# A nanobody against a bacterial PASTA domain-containing protein

The target is a bacterial PASTA domain-containing protein, possibly a single domain of it.

Target sequence: MAVQGTPTVSGGQTTGTLSCAGPASSALADLTAMLNEAGYETKWELTGTDDLNRTATLVGSTASSELRATIDDADGMCQQVRFTYTD

Starting nanobody, numbered sequentially: QVQLQESGGGLVQAGGSLRLSCAVSGSTFGIELLGWYRQAPGKQREFVASIFSGGYTIYRDSVKGRFTISRDNAKNTVYLQMNSLKPEDTAVYYCNALDSRGKYSRGAEDYWGQGTQVTVSS

Folding the sequences together gives this model.
């Protein structure tokens, strides 16, 4: 999983995308582990019902920074991860 | 160290329903992701559905609205409720668990069950 293109930086916030492959759920699990290794605490922010309409944001945080990530999937397969980083 | 045991497969007519179960045993600490894959004869294994420990679910598009994945954390069991079954759903269904506890999660271990046959007749 690697940064695609050039992230946008504005107002202390960095927005970008990460490349991914395989099942979207596996990509999210991998990102969670990568964030934990880098010292982030992680949690899921879930909105909607727990049926077909759930939307999930993976949130990683330290004392001074926050990363928010969502996965774009097609047919359950990861297409890209959109992220916003704030320090 | 993690063992998965599927059950609930069988023969069903098109339009029917089945519920698959997967009991997860052994050292389950750190298992973030549970899921179902399937493999029809002569085809590659394909993703069906998955559920995170926090309840987030992801589905293959062709099963959305027909299949529901759920988990019972007290029983360490994951379920796949399959409704409106079609002949193209015929496959061996495999339960899968991903252990991502390590600091080097890219080498994380996948665990697979033995599979359970689902056959949907027209």

All structures and binding effects here are computed, not measured, and may be mistaken.

## The three binding loops

The first mutant carries L33I in CDR1 and G55R in CDR2. L33 rests on target S25, and G55 grazes target R54. The binder bearing both is predicted to outperform the starting design and becomes the reference. I33 moves onto target A29, while R55 packs on target L46 and makes a backbone hydrogen bond to target R54. The added packing may outweigh having like charges close together, though neither mutation is tested alone.

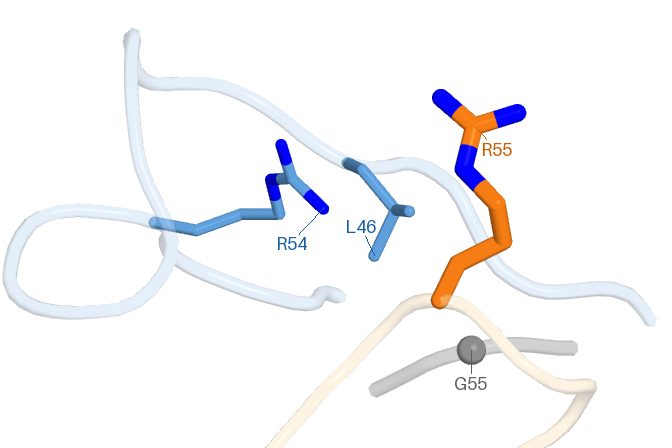
G55R beside target L46 and R54, with the old side chain gray, the new one orange and target residues blue. Each close-up shows one of several predicted models, with close polar atoms joined by dashes; only those that persist from model to model count as bonds in the text.

Next come G30N, S50Q and K103Y. Binder G30 and K103 have no steady contact, and S50 only brushes target S25. The predicted affinity conferred by these mutations trails far behind that of the reference. No reliable pose emerges, so the cause is unclear, and all three are dropped.

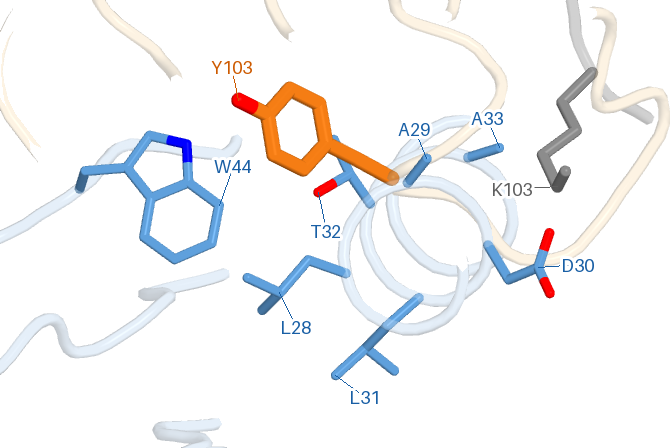
K103Y laid onto the earlier pose, near target A29, D30 and A33.

K103Y is then combined with F52N and L98H. F52 lies against target S25, L28 and W44, and L98 against target S25 and A29. In the model, this mutant looks like a large improvement, and it becomes the reference. The pose shifts, and N52 keeps only target W44. H98 packs on target S26 and D30 and hydrogen-bonds to D30. Y103 packs on target D30 and M34, with a backbone hydrogen bond to target E37. CDR3 probably gains by giving an acidic helix face a polar partner and a ring to cover its methionine.

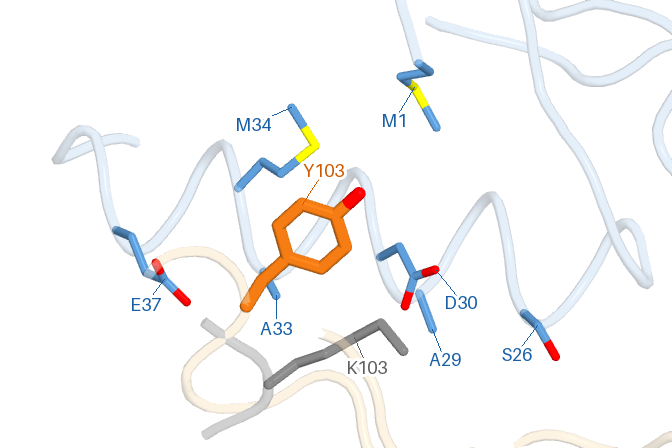
K103Y near target D30, M34 and E37.

## Position 98 and its CDR2 companions

N52M, Y56W and H98N alter the binder's contact with target W44, a ring spanning target S25, W44, L46, T55 and A56, and the bond to target D30, respectively. The expected effect on affinity is strongly detrimental, and the reference stands. The model finds no dependable pose. Tryptophan may be too bulky at 56, or asparagine too short at 98.

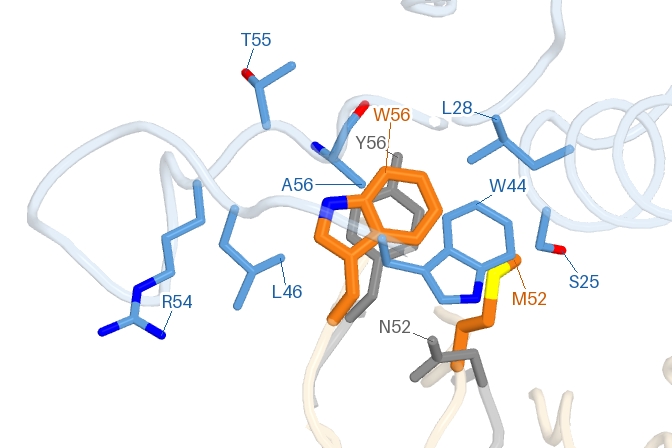
Y56W and N52M near target L28, W44 and L46.

R55G, H98L and Y103K restore three starting residues. R55 now only skims target L46 and R54, while H98 and Y103 both meet target D30. Predicted affinity is far lower than the reference's, and the reversions are rejected. No pose is trustworthy, plausibly because two contacts with the helix go at once.

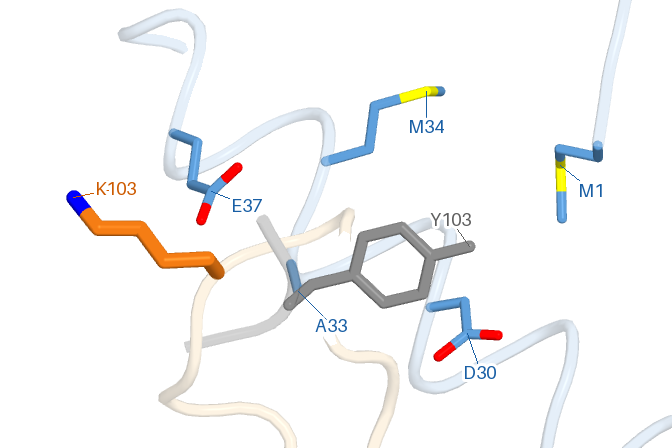
Y103K near target D30, M34 and E37.

Another mutant combines N52K, T57P and H98L. N52 touches target W44, T57 grazes target D51, and H98 bonds to target D30. The prediction is a large loss of affinity, with no settled pose, so none is kept. Leucine cannot make the histidine's hydrogen bond, but proline could also distort CDR2.

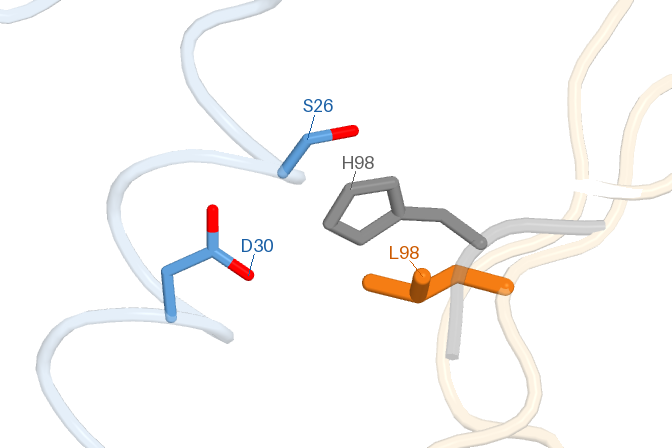
H98L laid onto the earlier pose, near target S26 and D30.

N52L, H98L and Y103K again change the residues facing target W44, D30 and M34. The binder bearing them is predicted to underperform the reference and is set aside. L52 still touches target W44, but L98 packs on target S26 and A29 without a hydrogen bond, and K103 has no steady contact. With the contact at 52 preserved, the CDR3 pair is the likelier cause.

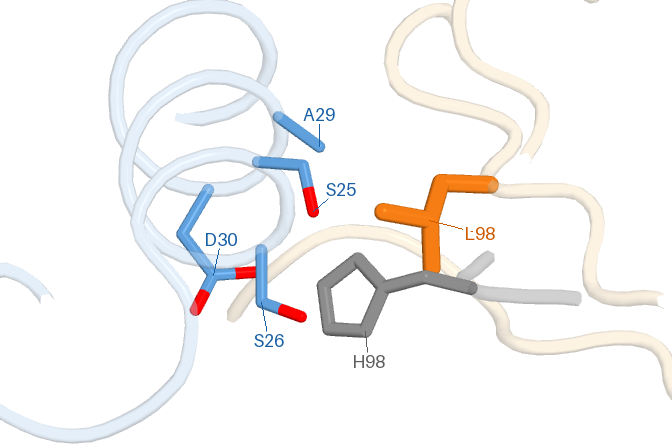
H98L near target S26, A29 and D30.

Y59R and H98D replace a ring resting on target L52 and the partner of target D30. The computed affinity trails the reference's by a wide margin, and both are discarded. There is no convincing pose to inspect, but an aspartate at 98 would probably repel target D30.

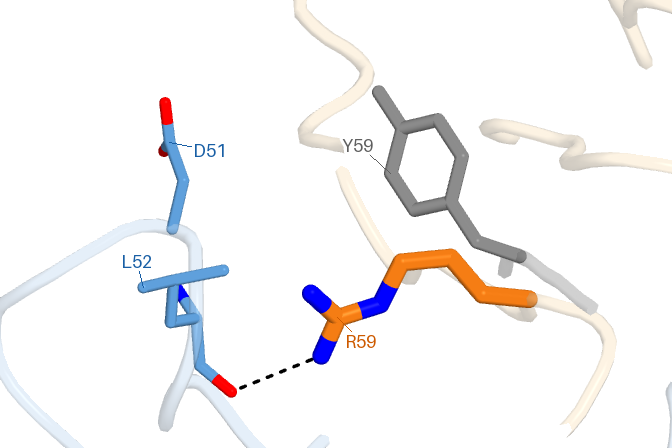
Y59R near target D51 and L52.

## The helix face and target W44

The next mutant carries I33L, Y103F and Y104F. I33 touches target S25 and A29, and the two tyrosines together cover target D30, M34 and E37. As modelled, it looks like a large step backward and is not kept. All three new residues retain the old contacts, which therefore do not explain the result. Elsewhere, binder F47 leaves target P23 and M77, and binder Y59 leaves target L52.

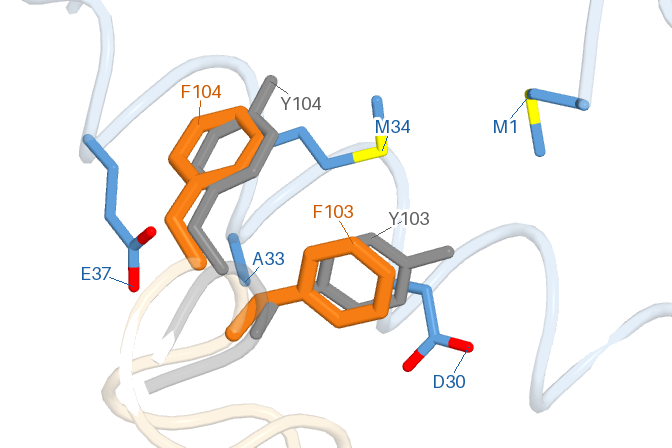
Y103F and Y104F near target D30, M34 and E37.

Y104F is now joined by N52Y and T57L. Y104 lies on target M34 and E37, N52 touches only target W44, and T57 hardly reaches target D51. The expected effect on affinity is beneficial, and all three enter the reference. Y52 spreads across target L28, A29 and W44. F104 keeps the tyrosine's contacts, including a backbone hydrogen bond to target E37, and L57 has no steady partner. A ring covering the nonpolar patch beside 52 is the likeliest source of the gain, though it is not isolated.

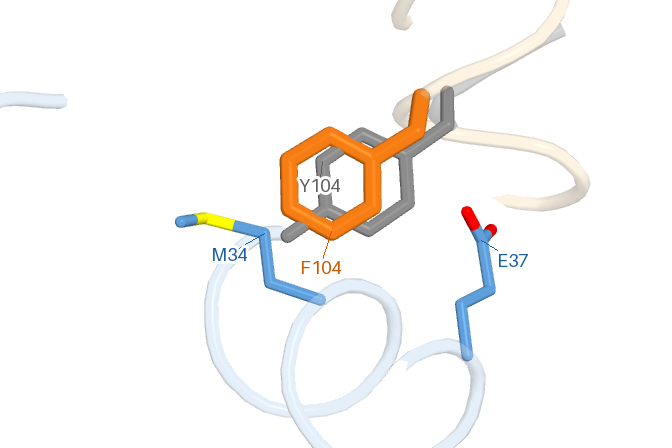
Y104F near target M34 and E37.

Y52K and F104Y change the ring on that patch and the ring on target M34 and E37. Predicted affinity is much lower, no firm pose is found, and the reference stays. Since earlier references accommodate Y104, suspicion falls on the lysine, whose charge is poorly suited to a nonpolar surface.

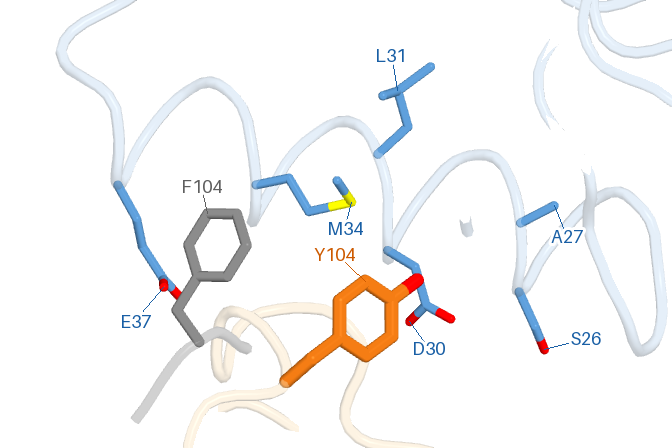
F104Y laid onto the earlier pose, near target M34 and E37.

S100N and G102R both lie in CDR3. S100 packs on target A29 and D30 and hydrogen-bonds to the backbone and side chain of D30, while the G102 backbone bonds to target E37. The prediction is roughly parity, so the reference is retained. N100 bonds to target D30 and the backbone of target A29, apparently substituting for serine. R102 only grazes target E37, forming no salt bridge despite their opposite charges.

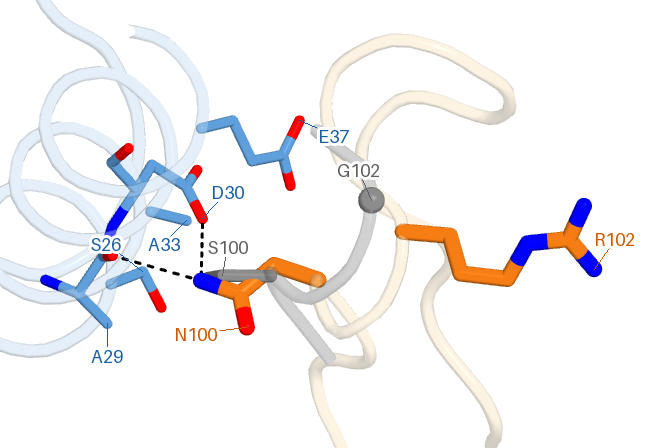
S100N and G102R near target A29, D30 and E37.

Y52Q, R55M and S105R follow. Y52 and R55 both pack on target W44, and S105 brushes target E37. The binder bearing these mutations is predicted to fall far short of the reference and is dropped. Q52 only skims the ring's former patch, M55 has faint contact with target L46 and R54, and R105 finds no steady partner. Looser packing around target W44 is a plausible cause.

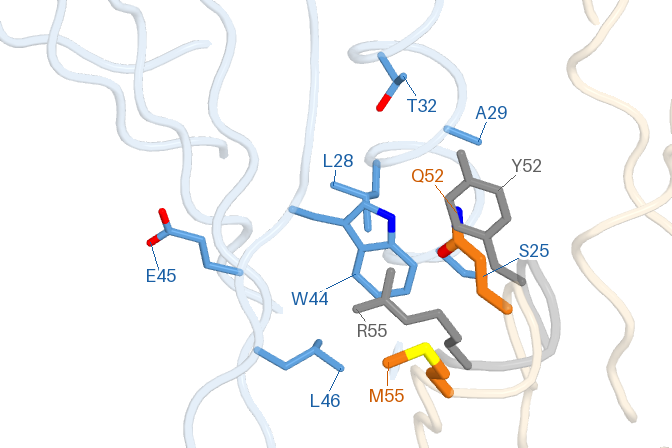
Y52Q and R55M near target L28, W44 and L46.

S100L and Y103W alter the serine bonded to target D30 and the ring on target D30 and M34. The affinity they confer is expected to lag far behind the reference's, and neither is adopted. No credible pose remains. Leucine lacks the serine's hydroxyl, and tryptophan may crowd the helix.

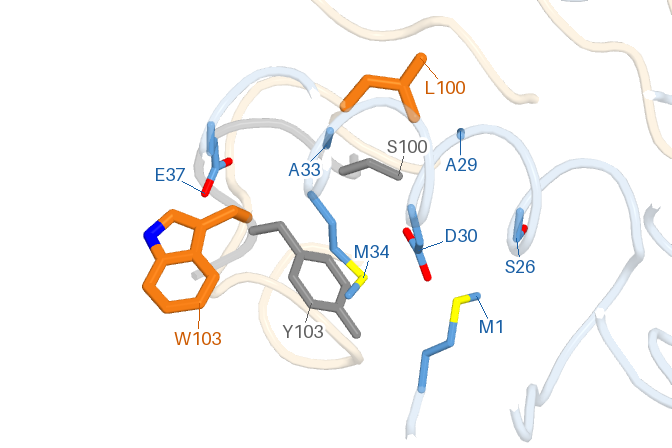
S100L and Y103W laid onto the earlier pose, near target D30, M34 and E37.

## CDR2 around positions 56 and 58

Y56E, I58A and Y59N change three neighbors. Y56 spans target A24, S25, L28, W44, L46 and A56, I58 touches target A24 and G76, and Y59 rests on target L52. In the model, this mutant looks like a major setback and is rejected. It has no reliable pose, probably because much nonpolar surface is removed and a charge faces a largely hydrophobic patch.

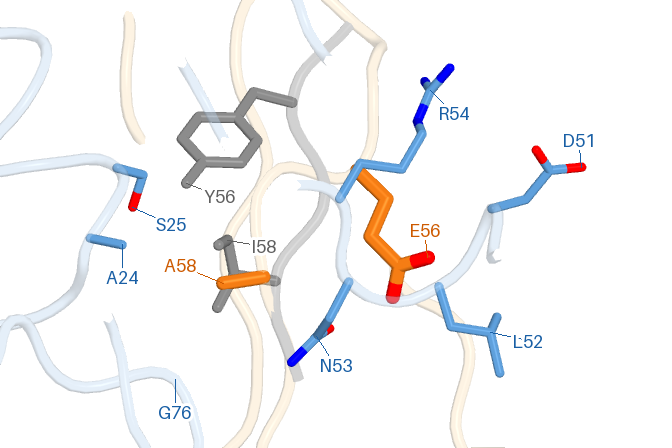
Y56E and I58A laid onto the earlier pose, near target A24, S25 and G76.

Y56L and L57N replace that broadly packed tyrosine and a leucine with no steady contact. The predicted effect on affinity is detrimental, so the reference holds. L56 reaches only target W44 and R54, and N57 grazes target D51. Hydrophobicity alone seems insufficient at 56, where leucine covers less than the flat ring.

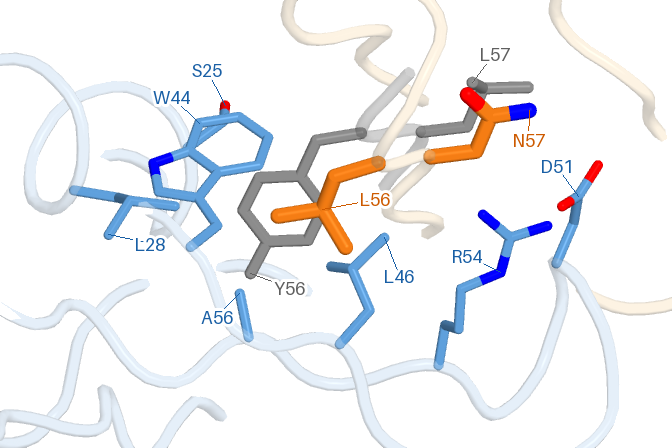
Y56L and L57N near target W44, D51 and R54.

I58Y, G102R and S105N affect the packing on target A24 and G76, a backbone bond to target E37, and a light touch on E37, respectively. Computed affinity is far lower than the reference's, and none is carried forward. Y58 packs on target A24 and S25, while binder Y56 loses both and binder R55 leaves target W44. R102 and N105 make little or no contact. G102R appears earlier in a neutral mutant, so crowding by Y58 is the more likely explanation.

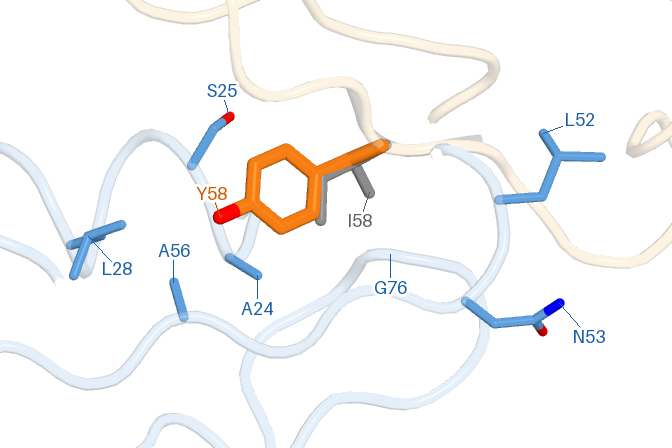
I58Y near target A24, S25 and G76.

S50A, Y56H and I58V change a serine hydrogen-bonded to target S25, the ring reaching from target A24 to W44 and L46, and the contact with target A24 and G76. The prediction is a large loss of affinity, leaving the reference unchanged. No pose is dependable. The missing hydroxyl at 50 and the smaller side chains at 56 and 58 could each contribute.

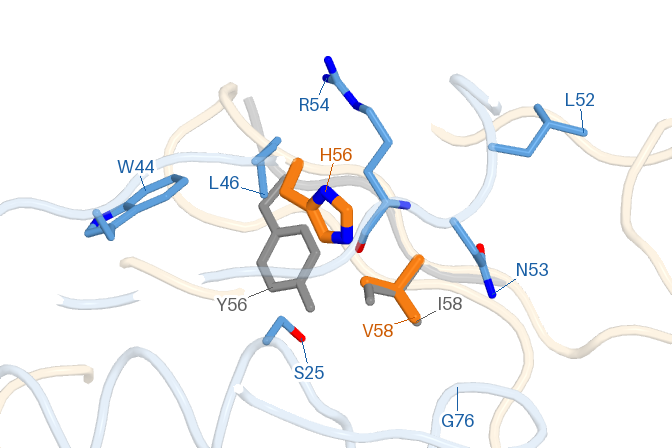
Y56H and I58V laid onto the earlier pose, near target S25, W44 and L46.

## The whole interface

The best design carries L33I, F52Y, G55R, T57L, L98H, K103Y and Y104F. It has a confidently modelled interface and is predicted to bind far better than the starting nanobody.

Final sequence: QVQLQESGGGLVQAGGSLRLSCAVSGSTFGIEILGWYRQAPGKQREFVASIYSGRYLIYRDSVKGRFTISRDNAKNTVYLQMNSLKPEDTAVYYCNAHDSRGYFSRGAEDYWGQGTQVTVSS

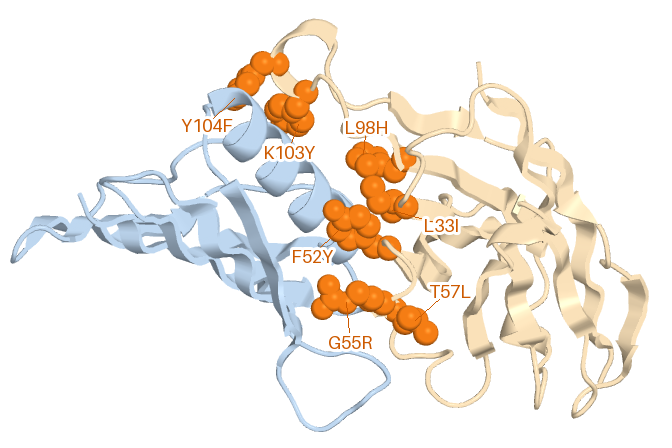
The final complex, with the target pale blue, the binder pale orange and side chains that differ from the start shown as orange spheres.

The predictions favor two main contact regions, although combined mutations leave individual contributions uncertain. In CDR2, tyrosines at 52 and 56 cover the nonpolar surface around target L28, W44 and L46. They are supported by R55 on target W44, a medium-sized aliphatic residue at 58, and a serine at 50 bonded to target S25.

In CDR3, the predictions favor histidine at 98 and serine or asparagine at 100 as hydrogen-bond partners for target D30. Tyrosine at 103 and phenylalanine or tyrosine at 104 cover target M34, while the loop's backbone bonds to target E37. At the edges, binder I33 meets target A29, binder Y59 rests on target L52, binder F47 packs on target P23, G76 and M77, and binder R60 forms a salt bridge with target D75.

The modelled results argue against lysine at 52, anything tried in place of tyrosine at 56, a bulky ring at 58, and leucine or aspartate at 98. Arginine at 102 or 105 shows no predicted benefit, despite the nearby acidic target E37.